# Minibinder variants against a Patescibacteria tail protein

The target is the tail protein from Patescibacteria bacterium.

Target sequence: MPSEIRQKDIASANFTMTLASLLNGSARQSTLVSNSSDYPAALIGLKITSGATAPTAGSLYSVYLLRDIGTVVDDGAGASDTAITIENAPLLGTIVVTATINKAFYGVFDTWSLGPLGPTFGIAVKNSSGQALNATEANHVKEYIFYVPEIQ

Starting binder: SRKERLERGMRAAIQRTVEAAAGEDPEIVADERQFMRQYIRHVMSGPSGMLKLRIIRRFARKQGLKNAVRFVEASMRLVAAQ

Computed backbone of the complex, before any changes:
């Protein structure tokens, strides 16, 4: 069976995750997404927009993977769009921030190298930029799509 | 190796994309360059490179990242030429 047919059946989706006004030093998790089809991986596209006060140049927005591969989810994450403290969740990557107000910063992240997604997953974003994120949620994008390795 | 040749070609495509964007806001071009560099790691580090390129092109188009789209399309041509 061609892998392109299987990938065509997989729609992208948005995480339910509130990033508006996320304070410096704080982290926010998405709701957890069901992986009932047992996909091995996802690509994640983020747009994170700086707020009305200039962030510190060279600072980071950091992105973490939250997986439930049994009875425990990374860093004790629940199912809700809420605050989280990041201690052990694996890092998907970072976005380097410049000292520009109201500016969109973009990143793409792949879960493949961190191992299987398991029955549910989500992400968390930690803001280490020195200033709160943009207050308008529509200025942030949190998109994902499951993918299956192509077998040709 | 084929992977090394592809990576080198993609890095050259980033440089050509940045050069073609001369006259645009340098900070916007730099942000798109950072995005494009993350791309090379994803294509080279795991399976399904063409699939990933198609997915990321769609995201970049949605976000209006025109230079990233040009880079992805150049990368697709490099992959297809393999």

Every structure and binding effect described here is computed rather than measured.

## Helix 2 beside target Lys103

The first mutant has valine in place of binder Asp31, which forms a salt bridge with target Lys103 and rests against target Phe105. Carrying valine, the binder is predicted to bind far worse than the starting design, which remains the incumbent. No reliable docked arrangement emerges, possibly because valine offers this polar spot neither charge nor hydrogen bonding.

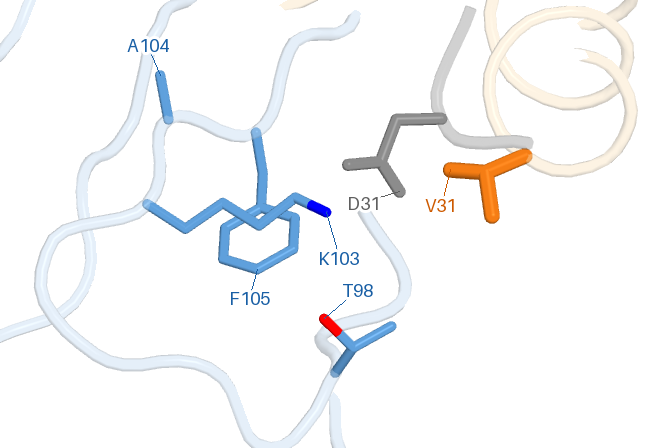
Valine (orange) in place of Asp31 (gray), overlaid on the earlier pose, with target Thr98, Lys103, Ala104 and Phe105 in blue. Throughout, dashed lines are the polar contacts of just the one model drawn; the text follows the consensus of the predictions, so the two can differ.

Next comes aspartate in place of binder Ile28, which only grazes target Lys103. With this replacement, the modelled association deteriorates sharply. Again the binder finds no convincing placement, which so marginal a contact does not explain.

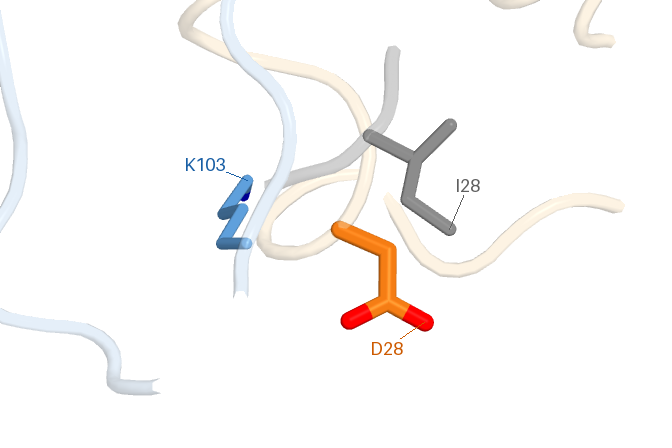
Aspartate in place of Ile28, overlaid on the earlier pose near target Lys103.

## The helices over the target's strands

Binder Gln63 lies against target Tyr106. If leucine is introduced in its place, binding is predicted to weaken. Leucine keeps that contact and adds target Lys47 and Val141, but binder Gln34 and Gln38 lose contacts on helix 2. Those losses may outweigh the local gain.

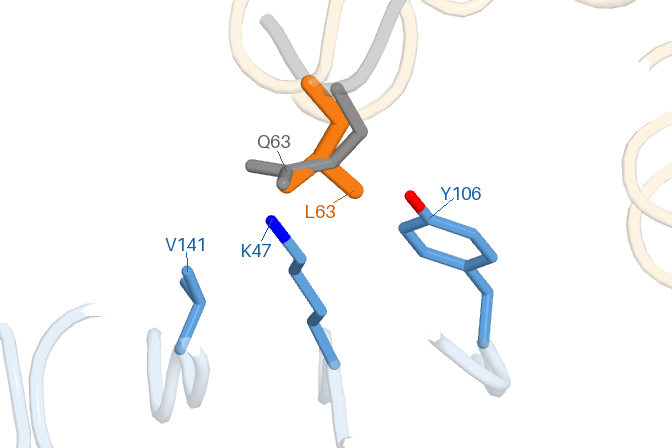
Leucine in place of Gln63, with target Lys47, Tyr106 and Val141.

Another mutant has lysine in place of binder Arg58, which hydrogen-bonds to target Ser12 and pairs with target Glu143. The computed interaction is essentially undisturbed, and the incumbent stays. Lysine makes no lasting contact, suggesting that arginine's polar links contribute little.

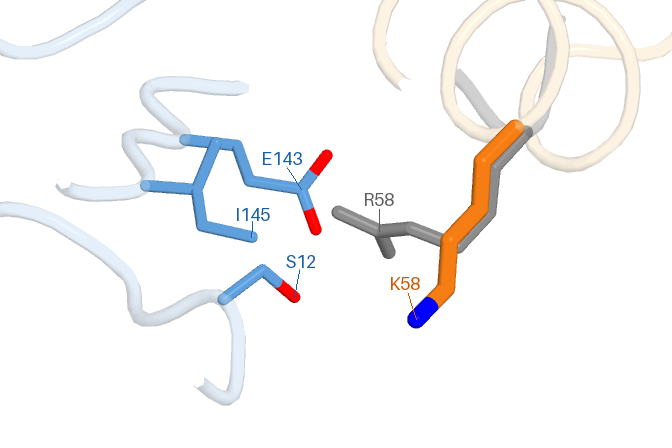
Lysine in place of Arg58, with target Ser12, Glu143 and Ile145.

Two binder replacements now arrive together: valine in place of His42 and tryptophan in place of Phe59. The histidine touches target Val108, Phe109 and Asp110 and bonds to the Val108 backbone, while the phenylalanine covers target Gly45, Leu46 and Val108. Carrying both, the binder improves in predicted binding and becomes the incumbent.

Valine retains target Val108 and Phe109. Tryptophan spans target Gly45, Leu46, Tyr106 and Glu143 and hydrogen-bonds to that glutamate, which loses its salt bridge to binder Arg58. Glycine plausibly leaves room for a broad ring, and valine suits nonpolar neighbours, but neither replacement can be credited alone.

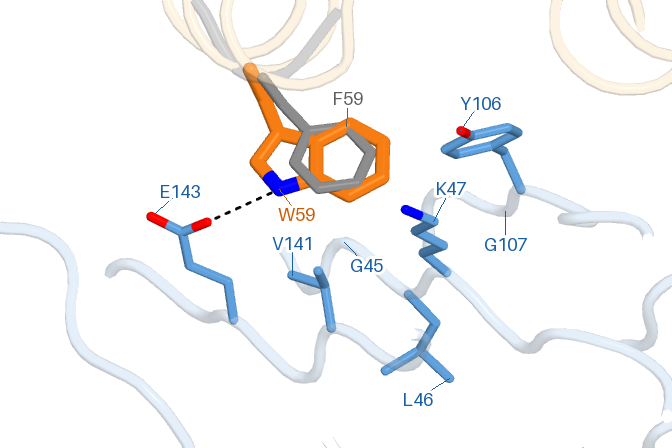
Tryptophan in place of Phe59, with target residues including Gly45, Leu46, Tyr106 and Glu143.

In this incumbent, binder Arg54 just brushes target Glu150. With tyrosine in its place, the predicted association deteriorates. Tyrosine finds no steady partner, so the cost may be a lost long-range attraction to the glutamate.

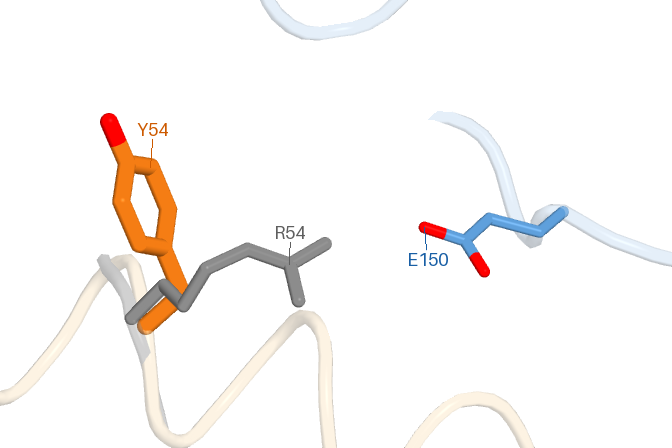
Tyrosine in place of Arg54, near target Glu150.

Binder Phe35 sits on target Tyr106, Gly107 and Val108. If isoleucine takes its place, binding is expected to improve greatly, and this mutant becomes the incumbent. Isoleucine contacts only Tyr106 of the three, while binder Trp59 gains target Val141 and a few helix 2 contacts disappear. Perhaps the smaller hydrophobic side chain lets both helices settle more comfortably on the strands.

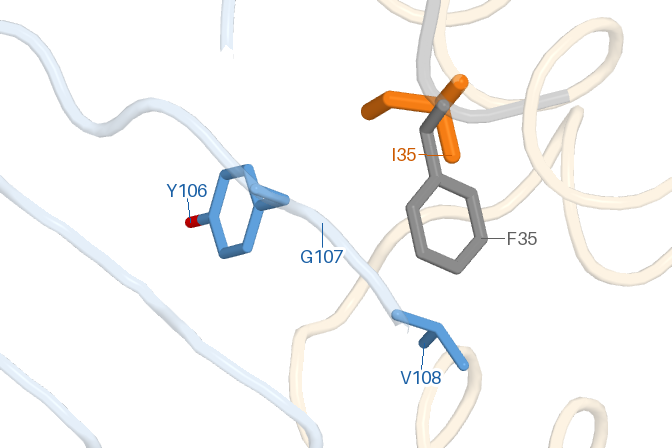
Isoleucine in place of Phe35, with target Tyr106, Gly107 and Val108.

## The polar edge and the patch around target Val108

The next mutant has glutamine in place of binder Asp31, still paired with target Lys103. The modelled interaction is undisturbed by the exchange, and aspartate stays. Glutamine trades the salt bridge for a hydrogen bond to the backbone of target Ala104. Set beside the valine result, albeit from an earlier background, this suggests that polarity matters more here than charge.

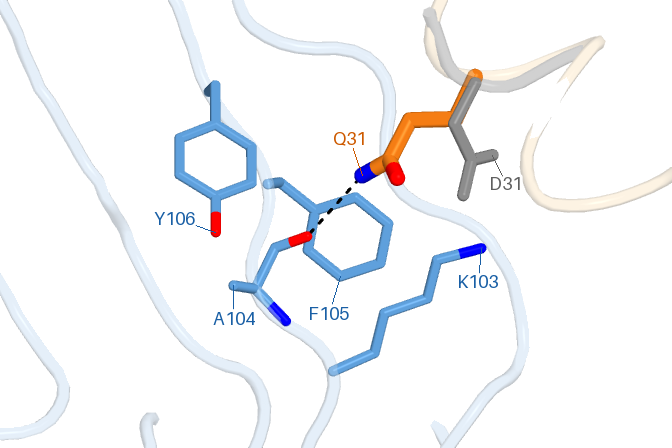
Glutamine in place of Asp31, with target Lys103 through Tyr106.

Now take threonine in place of binder Tyr39 and phenylalanine in place of binder Trp59. Both old residues contact target Val108, and the tryptophan also covers target Gly45, Leu46, Val141 and Glu143. Carrying this pair, the binder is about unchanged in predicted binding, so the incumbent stands.

Threonine scarcely reaches the target, phenylalanine keeps target Gly45, Leu46 and Val108, and binder Gln34 picks up target Ile95 and Val96. Either ring seems workable at position 59, although the two replacements could be offsetting each other.

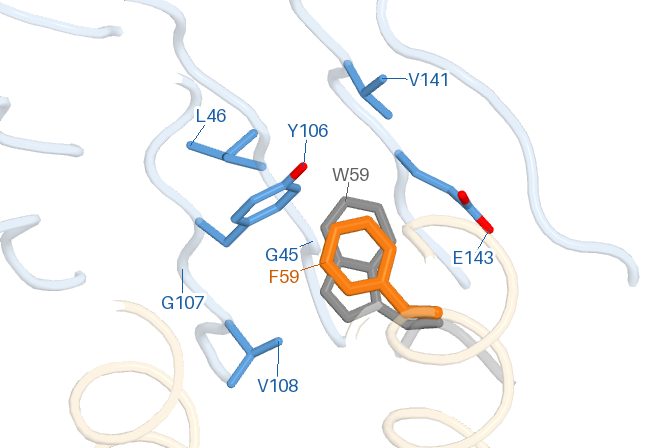
Phenylalanine in place of Trp59, with target residues including Gly45, Leu46 and Val108.

Binder Glu27 forms a salt bridge with target Lys103, and binder Ile56 leans on target Val108. With aspartate in place of Glu27 and threonine in place of Ile56, the computed association deteriorates. Both new side chains make only glancing contact. Shorter reach to the lysine, reduced hydrophobic surface, or both could be responsible.

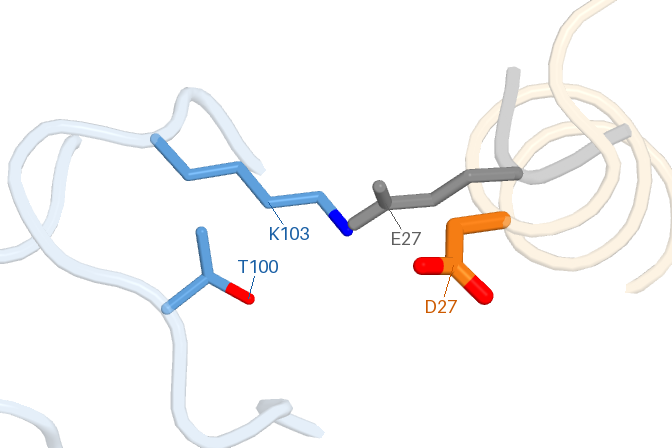
Aspartate in place of Glu27, with target Thr100 and Lys103.

Another pair puts phenylalanine in place of binder Arg58, now only skimming target Ser12 and Ile145, and glutamine in place of binder Trp59, the ring over target Gly45. If both are introduced, binding is predicted to weaken severely. Neither new residue makes firm contact. Since position 58 tolerates lysine, losing the ring at 59 is the likelier cause, though it is not isolated.

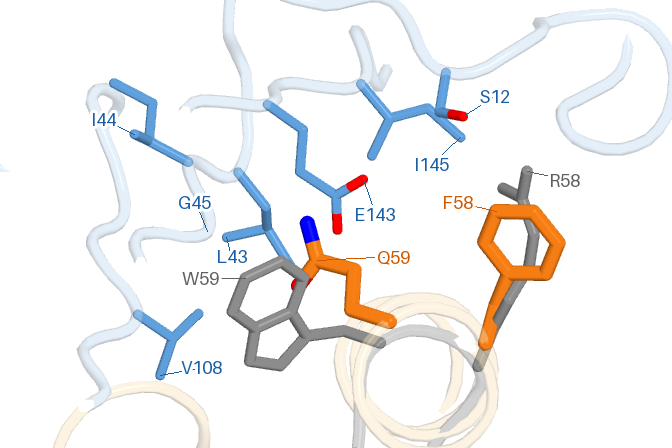
Glutamine in place of Trp59 and phenylalanine in place of Arg58, with target residues including Ser12, Gly45, Val108 and Glu143.

Binder Ile35 and Val42 rest on target Tyr106 and Val108, respectively. Due to threonine in place of Ile35 and serine in place of Val42, the predicted interaction is badly undermined. Threonine hydrogen-bonds to the target's Tyr106 backbone, while serine hardly reaches target Leu43 and Asp110. The new bond apparently cannot repay the nonpolar packing the pair gives up.

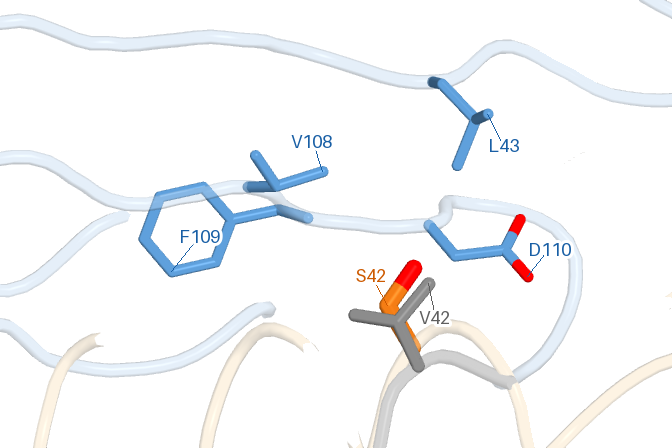
Serine in place of Val42, with target Leu43, Val108, Phe109 and Asp110.

## The connecting loop and helix 3

Binder Lys52 lies against target Leu43 and pairs with target Asp110. Carrying alanine in its place, the binder is predicted to bind about as well as the incumbent, which is kept. The salt bridge goes, while binder Pro47 gains target Tyr147 and Pro149. The charge pair seems dispensable, or else compensated.

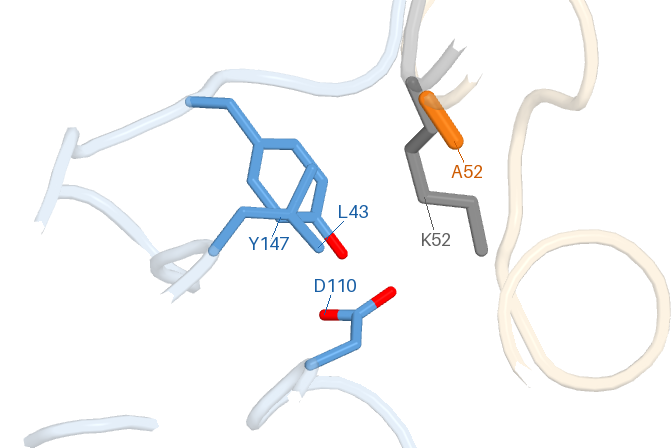
Alanine in place of Lys52, with target Leu43, Asp110 and Tyr147.

In the loop, binder Pro47 sits against target Trp112. With tyrosine in its place, the modelled association deteriorates. Tyrosine instead contacts target Pro149, Glu150 and Ile151. Proline's rigidity and its fit against an aromatic ring may be worth more than these new contacts.

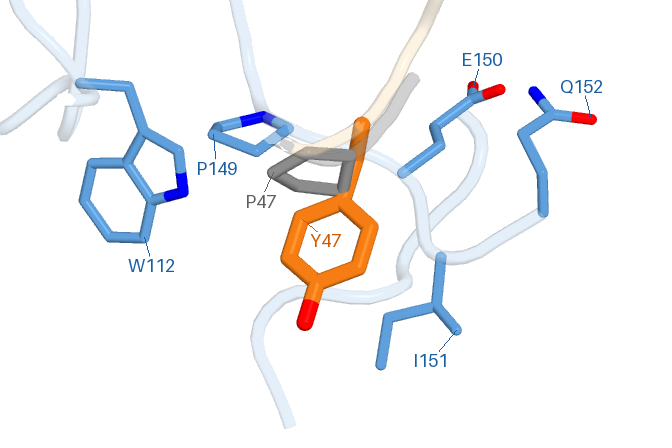
Tyrosine in place of Pro47, with target Trp112 and Pro149 through Gln152.

Neighbouring binder Gly46 only grazes target Trp112. If valine is introduced in its place, binding is expected to weaken greatly. Valine's contact is just as faint, so the contacts do not explain this. The loop may need a backbone shape that glycine allows and branched valine resists.

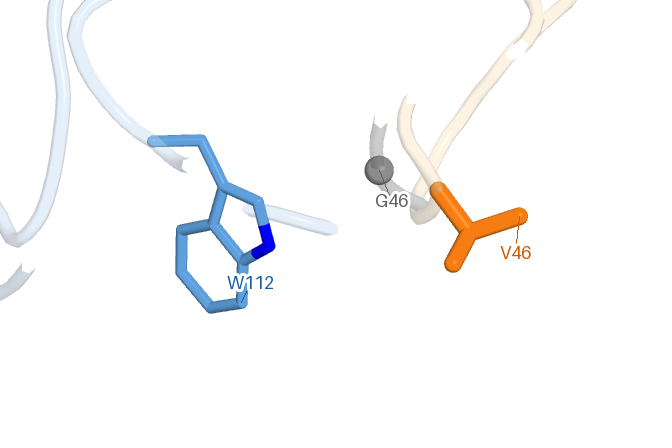
Valine in place of Gly46, near target Trp112.

Binder Arg58 lightly touches target Ser12 and Ile145, and binder Lys62 pairs with target Glu143. Given tyrosine in place of Arg58 and serine in place of Lys62, the computed interaction is largely undisturbed, and the incumbent stays. Tyrosine contacts target Ile10, Glu143 and Ile145 and hydrogen-bonds to the glutamate, perhaps offsetting the lost salt bridge.

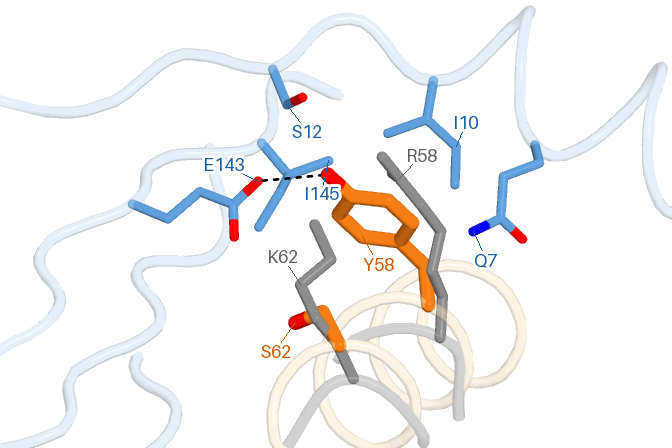
Tyrosine in place of Arg58 and serine in place of Lys62, with target residues including Ile10, Glu143 and Ile145.

## The whole interface

The best design carries isoleucine in place of Phe35, valine in place of His42 and tryptophan in place of Phe59, and is predicted to bind far better than the start.

Its sequence: SRKERLERGMRAAIQRTVEAAAGEDPEIVADERQIMRQYIRVVMSGPSGMLKLRIIRRWARKQGLKNAVRFVEASMRLVAAQ

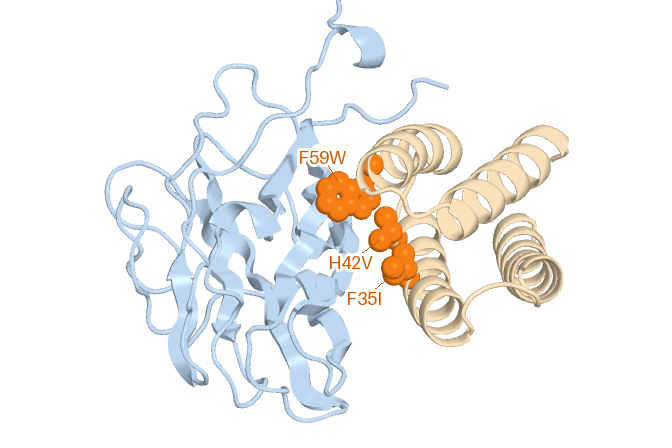
The final complex, with the target pale blue, the binder pale orange and the side chains that differ from the start as orange spheres.

The predictions favor a nonpolar centre over target Gly45, Tyr106 and Val108. On the binder, that means compact hydrophobic side chains at 35 and 42 and an aromatic ring at 59, with isoleucine at 35 the only gain traced to a single replacement. Around this centre, they favor a hydrogen-bonding residue at 31 and keeping binder Ile28, Gly46, Pro47, Arg54 and Gln63, along with Glu27 and Ile56, which are tested only together. The binder's charges at 52, 58 and 62 look more negotiable.

The modelled results argue against making the central positions polar, adding bulk to the loop, or putting valine at 31 or aspartate at 28. Extra contacts at one position are a poor guide to predicted binding when they cost packing elsewhere.